# A nanobody against a bacterial SWIB domain

The target is a bacterial SWIB domain-containing protein, possibly just one domain of it. The site centers on its helix from Arg29 to Met38, which mixes charged and hydrophobic side chains, with Phe8, Asp55, Met89 and Thr93 nearby.

Target sequence: MAKENSAFMKPLKVSPELAAIVGAGPMPRSEVVKKLWMYIKGDEYENDAGKKGSDLRKGPTLQDSKNKRNINADEALKKVFDGKAVVNMFEMTKLVSKHLS

Starting nanobody: QVQLVESGGGSVQAGGSLRLSCAASGNTSSIDAMGWFRQGPGKEREGVASIFTEPGIAYYTDSVKGRFTISQDNAKNTIYLQMNSLKPEDTAMYFCAGLRWRRRGYRFTLTPEYWGRGTQVTVSS

Predicted starting complex, target first:
């Protein structure tokens, strides 16, 4: 019996390393990206009600101050980023995809 | 209130290319992502590609990866779908959608809330 889901909505398994960032799966790729963004923004995250501060991480944004498309990894993110300290947005999506199945 | 207007559909032979555009107007600040959905004859509407307004990350359904590219021009509130190496099974009405996050407890669902009228893509063998 097929459920009416697109590939966008397919829940994926989340690795332990990524789950430390976005929470346990399974969850769709779109939700992983949203939670990753919430984690990266930290105190700068603003929800749709205007409340500031991420539920996922307290602290300053991990976006680089000179180039906001670069992410400066904390220790938890380094485990997802193959040990890299800085990745750009396109690298980030490729690295994160290795942690979804 | 958001209006979405698609353009760029048409007929092409297999192996060809088309570029779709979707311009958004109205209260576009209420849109968290924009994307393309398609509905082929006798089939349910399915997602094709979407792009978050910020940080501009795109993702695709498996059947179009490597062939289709979604992009955005935020200054014009417009997204594009570059469709290459088209196949007859890509034949469908293509709809632009404006998507919003809906919170349900600790989970988030990305829900299409605004739809364009669609543009037909027909790929002949």
């Amino acid at each position: 019996m097929a459920k009416e889901n697109s590939a966008f909505m397919k829940p994926l398994k989340v690795s332990p390393e990524l789950a430390a960032i976005v929470g346990a799966g399974p969850m769709p790729r779109s939700e992983v990206v949203k939670k990753l963004w919430m984690y990266i923004k930290g105190d700068e995250y603003e929800n749709d009600a205007g409340k500031k501060g991420s539920d996922l991480r307290k602290g300053p944004t991990l976006q680089d101050s000179k180039n906001k498309r670069n992410i400066n990894a904390d220790e938890a993110l380094k485990k997802v980023f193959d040990g890299k300290a800085v990745v750009n947005m396109f690298e980030m999506t490729k690295l994160v995809s290795k942690h979804l199945s | 209130q958001v209006q979405l207007v698609e353009s760029g559909g048409g007929s092409v032979q297999a192996g060809g290319s088309l570029r779709l555009s979707c311009a958004a107007s109205g209260n576009t600040s209420s849109i968290d992502a924009m994307g393309w959905f398609r509905q082929g004859p006798g089939k349910e509407r399915e997602g094709v590609a979407s792009i978050f307004t910020e940080p501009g990350i795109a993702y695709y359904t498996d059947s179009v990866k490597g062939r289709f590219t979604i992009s955005q021009d935020n200054a014009k509130n417009t997204i594009y779908l570059q469709m290459n190496s088209l196949k007859p099974e890509d034949t469908a009405m293509y709809f632009c959608a404006g998507l919003r996050w809906r919170r349900r407890g600790y989970r988030f669902t990305l829900t299409p809330e605004y739809w364009g009228r669609g543009t037909q893509v027909t790929v002949s063998s």

Both chains are numbered sequentially, without an antibody scheme. Every structure here is predicted and every outcome is inferred from those predictions, with nothing measured. Each variant changes the binder and is compared with the current lead, initially the starting nanobody.

## CDR2 beside the helix

Q: What does Pro55Ile do in CDR2?

A: It is expected to enhance affinity, and becomes the current lead. Proline touches target Trp37 and Met89, while isoleucine keeps only Trp37. Binder Tyr59 gains target Val33, so replacing the rigid proline may let the loop settle better, although binder Asp32 now approaches the like-charged target Asp48.

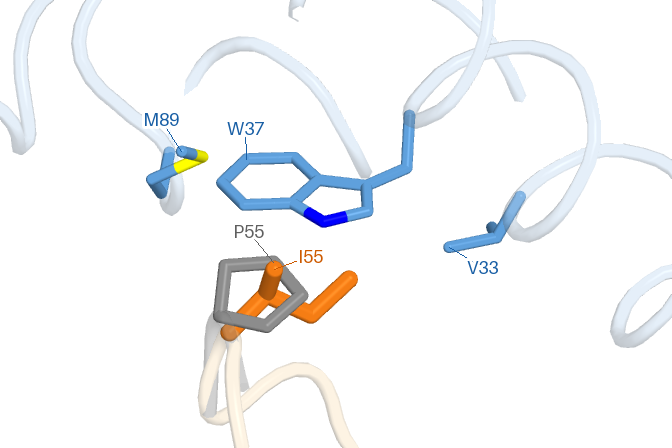
Pro55Ile with target Val33, Trp37 and Met89, showing the old side chain in gray, the new in orange and target residues in blue. Here and below, any dashes link polar atoms that lie close in one sampled model; the description keeps to bonds found in a majority of the models.

Q: And next door, Glu54Asn?

A: Affinity is expected to fall. Glutamate packs against target Trp37 and hydrogen-bonds to it, whereas asparagine holds no lasting contact. The shorter side chain probably cannot reach.

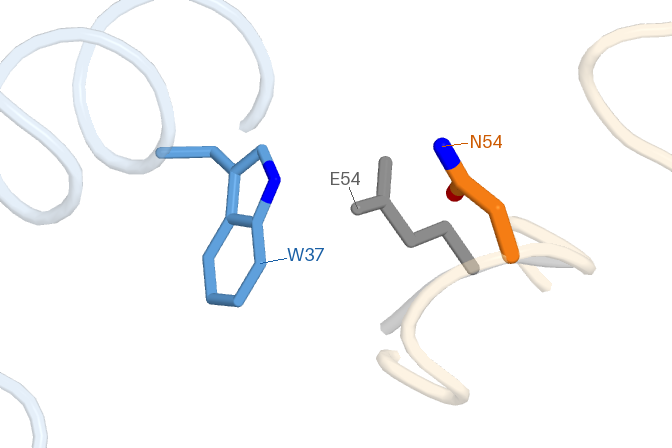
Glu54Asn with target Trp37.

Q: What follows from Ile55Gln with Tyr59Lys?

A: A large drop in affinity is expected, and the complex cannot be modelled reliably. Isoleucine covers target Trp37, and tyrosine spans target Phe8, Arg29, Ser30 and Val33. Polar replacements plausibly spoil that packing, and lysine could repel Arg29.

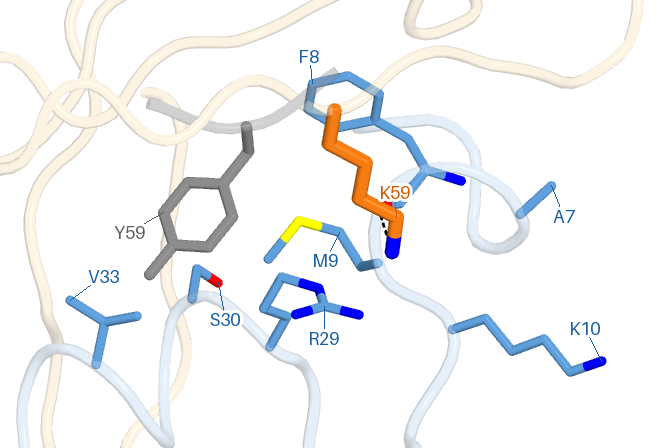
Tyr59Lys with target Phe8, Arg29, Ser30 and Val33.

## CDR3 and its neighbors

Q: How does Arg103Glu with Phe108Tyr fare?

A: The pair is expected to reduce affinity. Tyrosine preserves phenylalanine's backbone hydrogen bond to target Glu31 and its packing on Glu31, Lys34, Lys35 and Met38. The charge reversal at 103 removes a salt bridge to target Asp55, making it the likelier cause.

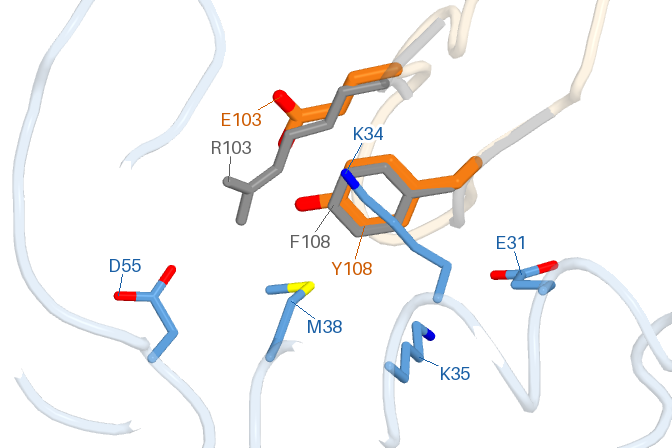
Arg103Glu and Phe108Tyr with target Glu31, Lys34, Lys35, Met38 and Asp55.

Q: What about Phe108Trp alone?

A: Lower affinity is expected. Tryptophan keeps the backbone bond to target Glu31 but packs only on Lys34, and binder Tyr106 loses its backbone bond to target Lys35. The double ring seems to fit this surface poorly.

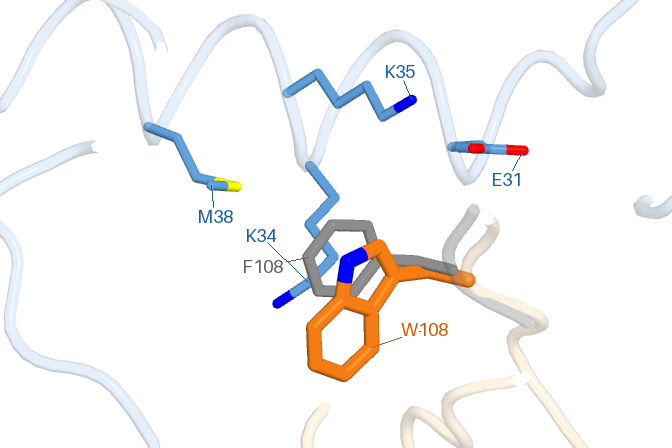
Phe108Trp with target Glu31, Lys34, Lys35 and Met38.

Q: Suppose Ser50Gln accompanies Phe108Asn?

A: This is expected to reduce affinity sharply, and no dependable binding pose emerges. Glutamine may crowd target Phe8, which serine touches, while asparagine offers little to cover the target's lysine stems and Met38. Either could be responsible.

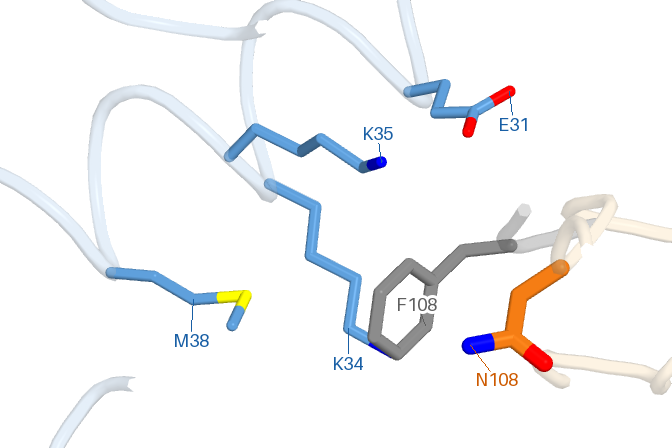
Phe108Asn with target Glu31, Lys34, Lys35 and Met38.

Q: What happens with Tyr59Ser and Phe108Gly?

A: Expected affinity falls steeply. Serine keeps target Phe8 and Arg29 but loses Ser30 and Val33, and glycine merely grazes target Glu31. The binder shifts, probably because two broad packing surfaces vanish together.

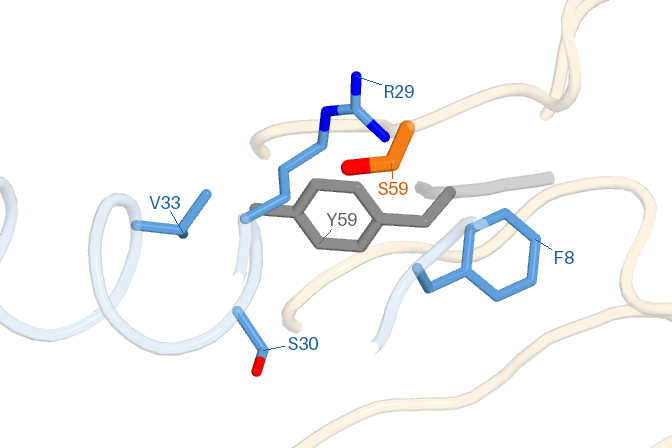
Tyr59Ser with target Phe8, Arg29, Ser30 and Val33.

Q: Where do Arg103Gly and Tyr106Trp take us?

A: Toward much lower expected affinity, with the binder's placement uncertain. Glycine cannot make arginine's salt bridge to target Asp55. Added flexibility or tryptophan's bulk might also disturb the backbone bond from position 106 to target Lys35.

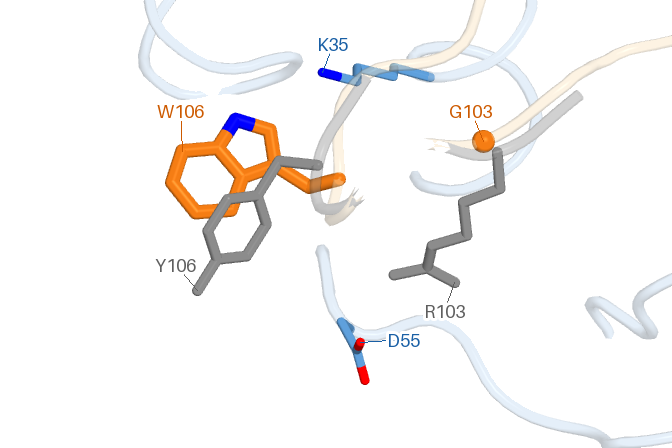
Arg103Gly and Tyr106Trp with target Lys35 and Asp55.

Q: What is the effect of Trp101Arg?

A: This single change is expected to reduce affinity greatly, leaving no trustworthy model of the complex. Tryptophan lies against target Ser30, Glu31 and Lys34. Arginine could pair with Glu31, but it lacks the broad ring and may repel Lys34.

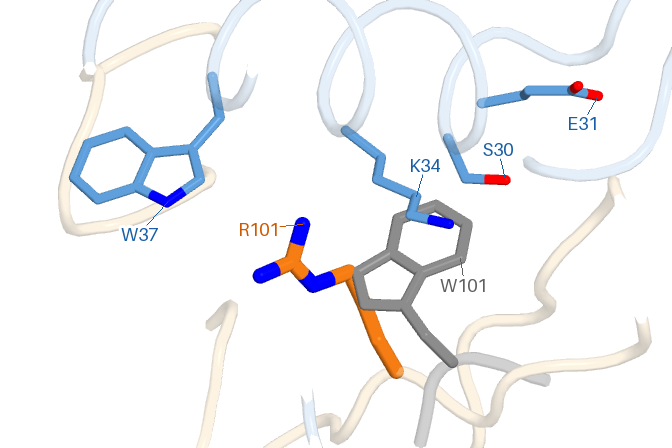
Trp101Arg with target Ser30, Glu31, Lys34 and Trp37.

## CDR1 and the CDR2 face

Q: How about Asp32Glu with Tyr59Trp?

A: Together they are expected to enhance affinity, and both carry forward. In CDR1, aspartate sits near the like-charged target Asp48, while the longer glutamate forms a salt bridge with target Lys34. Tryptophan covers the same target residues as tyrosine. Binder Phe52 trades target Ser30 for Trp37, Ile55 reaches target Met89, and Trp101 leaves target Glu31 but hydrogen-bonds to the Ser30 backbone. The credit cannot be divided.

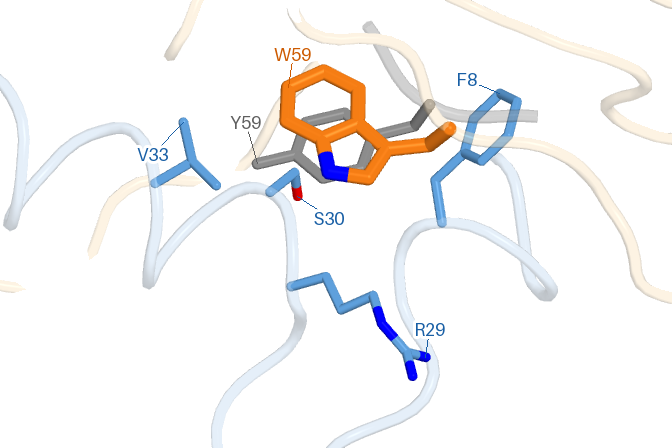
Tyr59Trp with target Phe8, Arg29, Ser30 and Val33.

Q: What if Ile57Met joins the reversal Trp59Tyr?

A: Affinity is expected to decline heavily. Methionine adds target Thr93 to isoleucine's Val33 contact, but tyrosine misses target Phe8, the pose moves, and binder Trp101 loses its hydrogen bond. Tyrosine reaches Phe8 in earlier designs, so methionine may contribute.

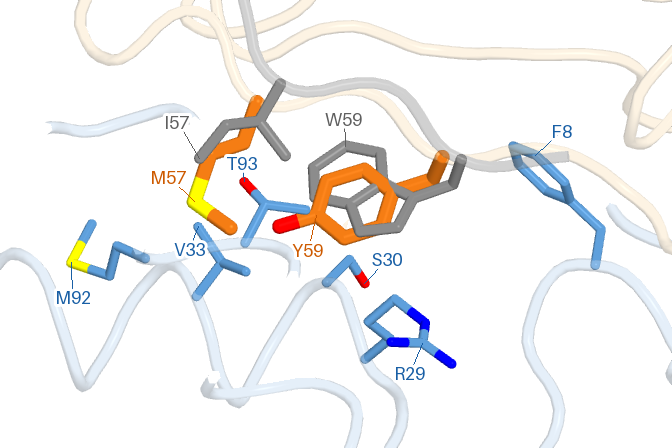
Ile57Met and Trp59Tyr with target Phe8, Val33 and Thr93.

Q: And Ile57Met with Phe52Asp?

A: A large reduction in affinity is expected. Methionine extends from target Val33 to Met92 and Thr93, but aspartate abandons phenylalanine's packing on target Val33 and Trp37. Binder Glu32 loses its salt bridge and Trp101 its hydrogen bond. A charge probably suits this hydrophobic patch poorly.

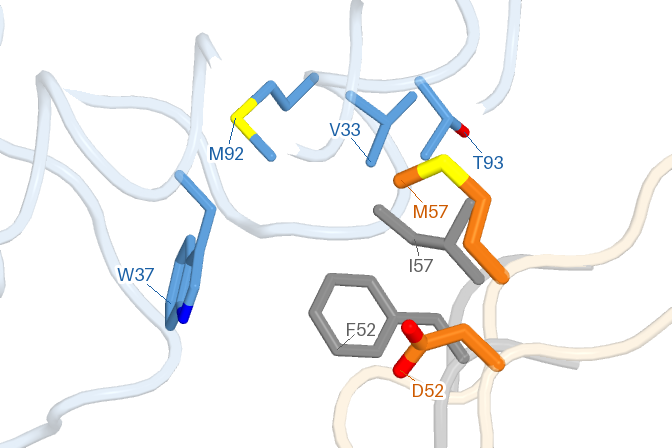
Phe52Asp and Ile57Met with target Val33, Trp37, Met92 and Thr93.

## Across the binding loops

Q: What comes of Ser50Phe with Tyr106Asn?

A: They are expected to reduce affinity substantially. Position 50 still touches target Phe8, and 106 keeps its backbone bond to target Lys35. However, binder Phe52 loses target Trp37, Ile55 loses target Met89, and Trp101 loses its hydrogen bond. Bulk at 50 may displace these neighbors.

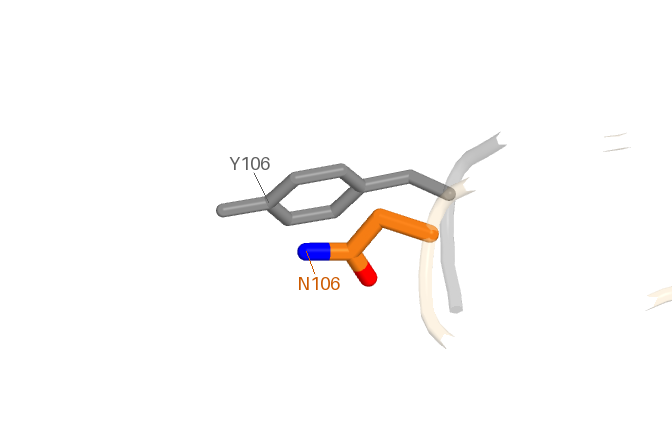
Tyr106Asn, with the old binder laid onto the new pose and no target residue close enough to draw.

Q: How do Tyr106Asp and Phe108Tyr combine?

A: Higher affinity is expected, making this the current lead. Both positions keep their backbone bonds, to target Lys35 and Glu31 respectively, and 108 still packs on target Lys34, Lys35 and Met38. Unchanged contacts leave the gain unexplained. Aspartate may complement the nearby lysines, though it shows no salt bridge.

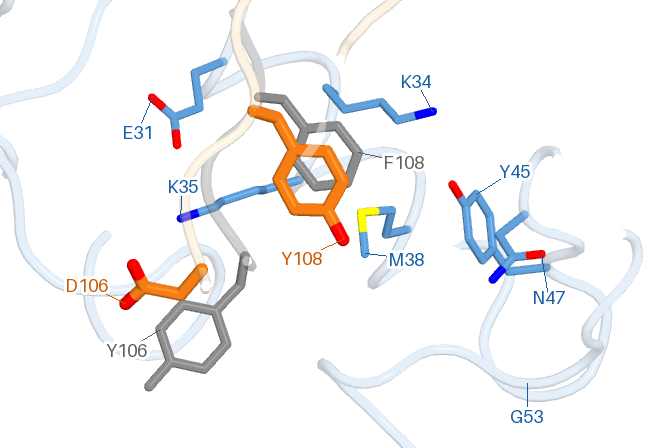
Tyr106Asp and Phe108Tyr with target Glu31, Lys34, Lys35 and Met38.

Q: What of Ala58Pro with Pro112Ile?

A: The expectation is reduced affinity. Neither original residue holds a lasting contact, and of the replacements only isoleucine brushes the target, at Met9. Binder Ile57 loses target Val33 and Trp59 loses target Ser30, while Arg103 takes over Arg100's salt bridge to target Asp48. Moving prolines may reshape the loops.

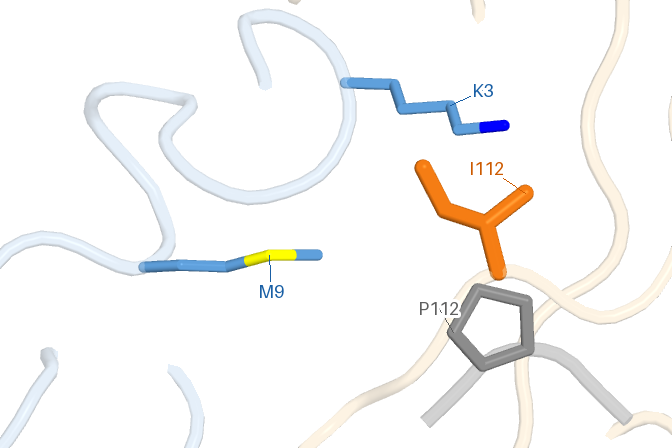
Pro112Ile with target Lys3 and Met9.

Q: Now take Ala33Phe with Trp101His: what happens?

A: Expected affinity drops markedly. Phenylalanine reaches target Phe8, which alanine does not, and histidine keeps tryptophan's hydrogen bond and packing at target Ser30 and Lys34. Yet binder Ile57 loses target Val33 and Trp59 loses target Ser30. Crowding at 33 or the smaller ring at 101 could be responsible.

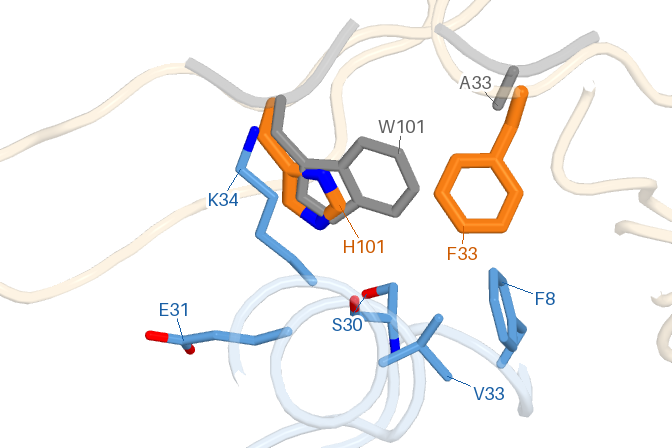
Ala33Phe and Trp101His with target Phe8, Ser30 and Lys34.

Q: And Trp101His with Ala58Pro?

A: This pairing is expected to reduce affinity severely. Proline makes no lasting contact, and histidine retains the hydrogen bond to target Ser30 but packs only on Lys34. The binder shifts, with Phe52 leaving target Trp37 and Trp59 leaving target Ser30 and Val33. The hydrogen bond alone seems insufficient, though proline may share the blame.

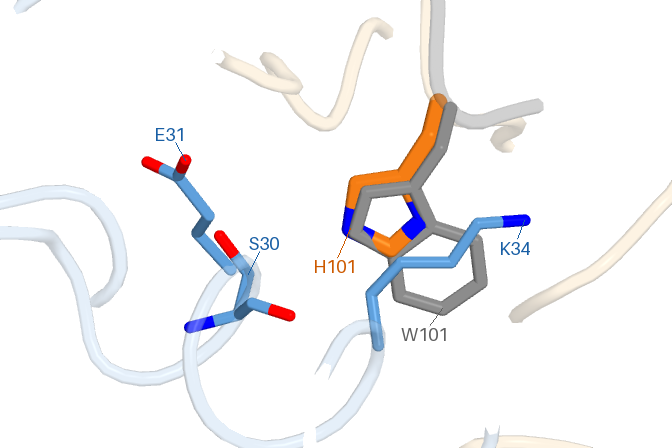
Trp101His with target Ser30, Glu31 and Lys34.

## What this target wants

The best design carries Asp32Glu, Pro55Ile, Tyr59Trp, Tyr106Asp and Phe108Tyr. Its interface is confidently modelled, and its expected affinity is far above that of the starting nanobody.

Final nanobody: QVQLVESGGGSVQAGGSLRLSCAASGNTSSIEAMGWFRQGPGKEREGVASIFTEIGIAWYTDSVKGRFTISQDNAKNTIYLQMNSLKPEDTAMYFCAGLRWRRRGDRYTLTPEYWGRGTQVTVSS

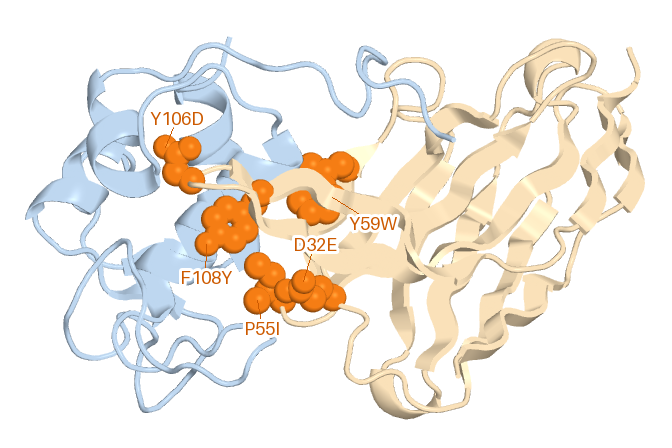
The final complex, with the target pale blue, the binder pale orange and side chains that differ from the start as orange spheres.

The predictions favor a hydrophobic CDR2 face. Binder Phe52, Ile55 and Ile57 cover the patch formed by target Val33, Trp37 and Met89, while a large aromatic at 59 spans target Phe8 and the start of the helix. In CDR3, they favor tryptophan at 101 and a single aromatic ring at 108, lying over target Lys34, Lys35 and Met38.

Around this packing, the favored polar groups have reach and complementary charge. Binder Glu54 meets target Trp37, Glu32 meets target Lys34, and Arg100, Arg103 and Arg107 meet target Asp48, Asp55 and Glu31 respectively. Position 106 bonds through its backbone and accepts aspartate.

Single changes argue against asparagine at 54, arginine at 101 and tryptophan at 108. Paired changes suggest, less firmly, avoiding bulk at 33 and 50, methionine at 57, proline at 58, loss of Arg103, and small or charged replacements for the aromatics at 52, 59, 101 and 108.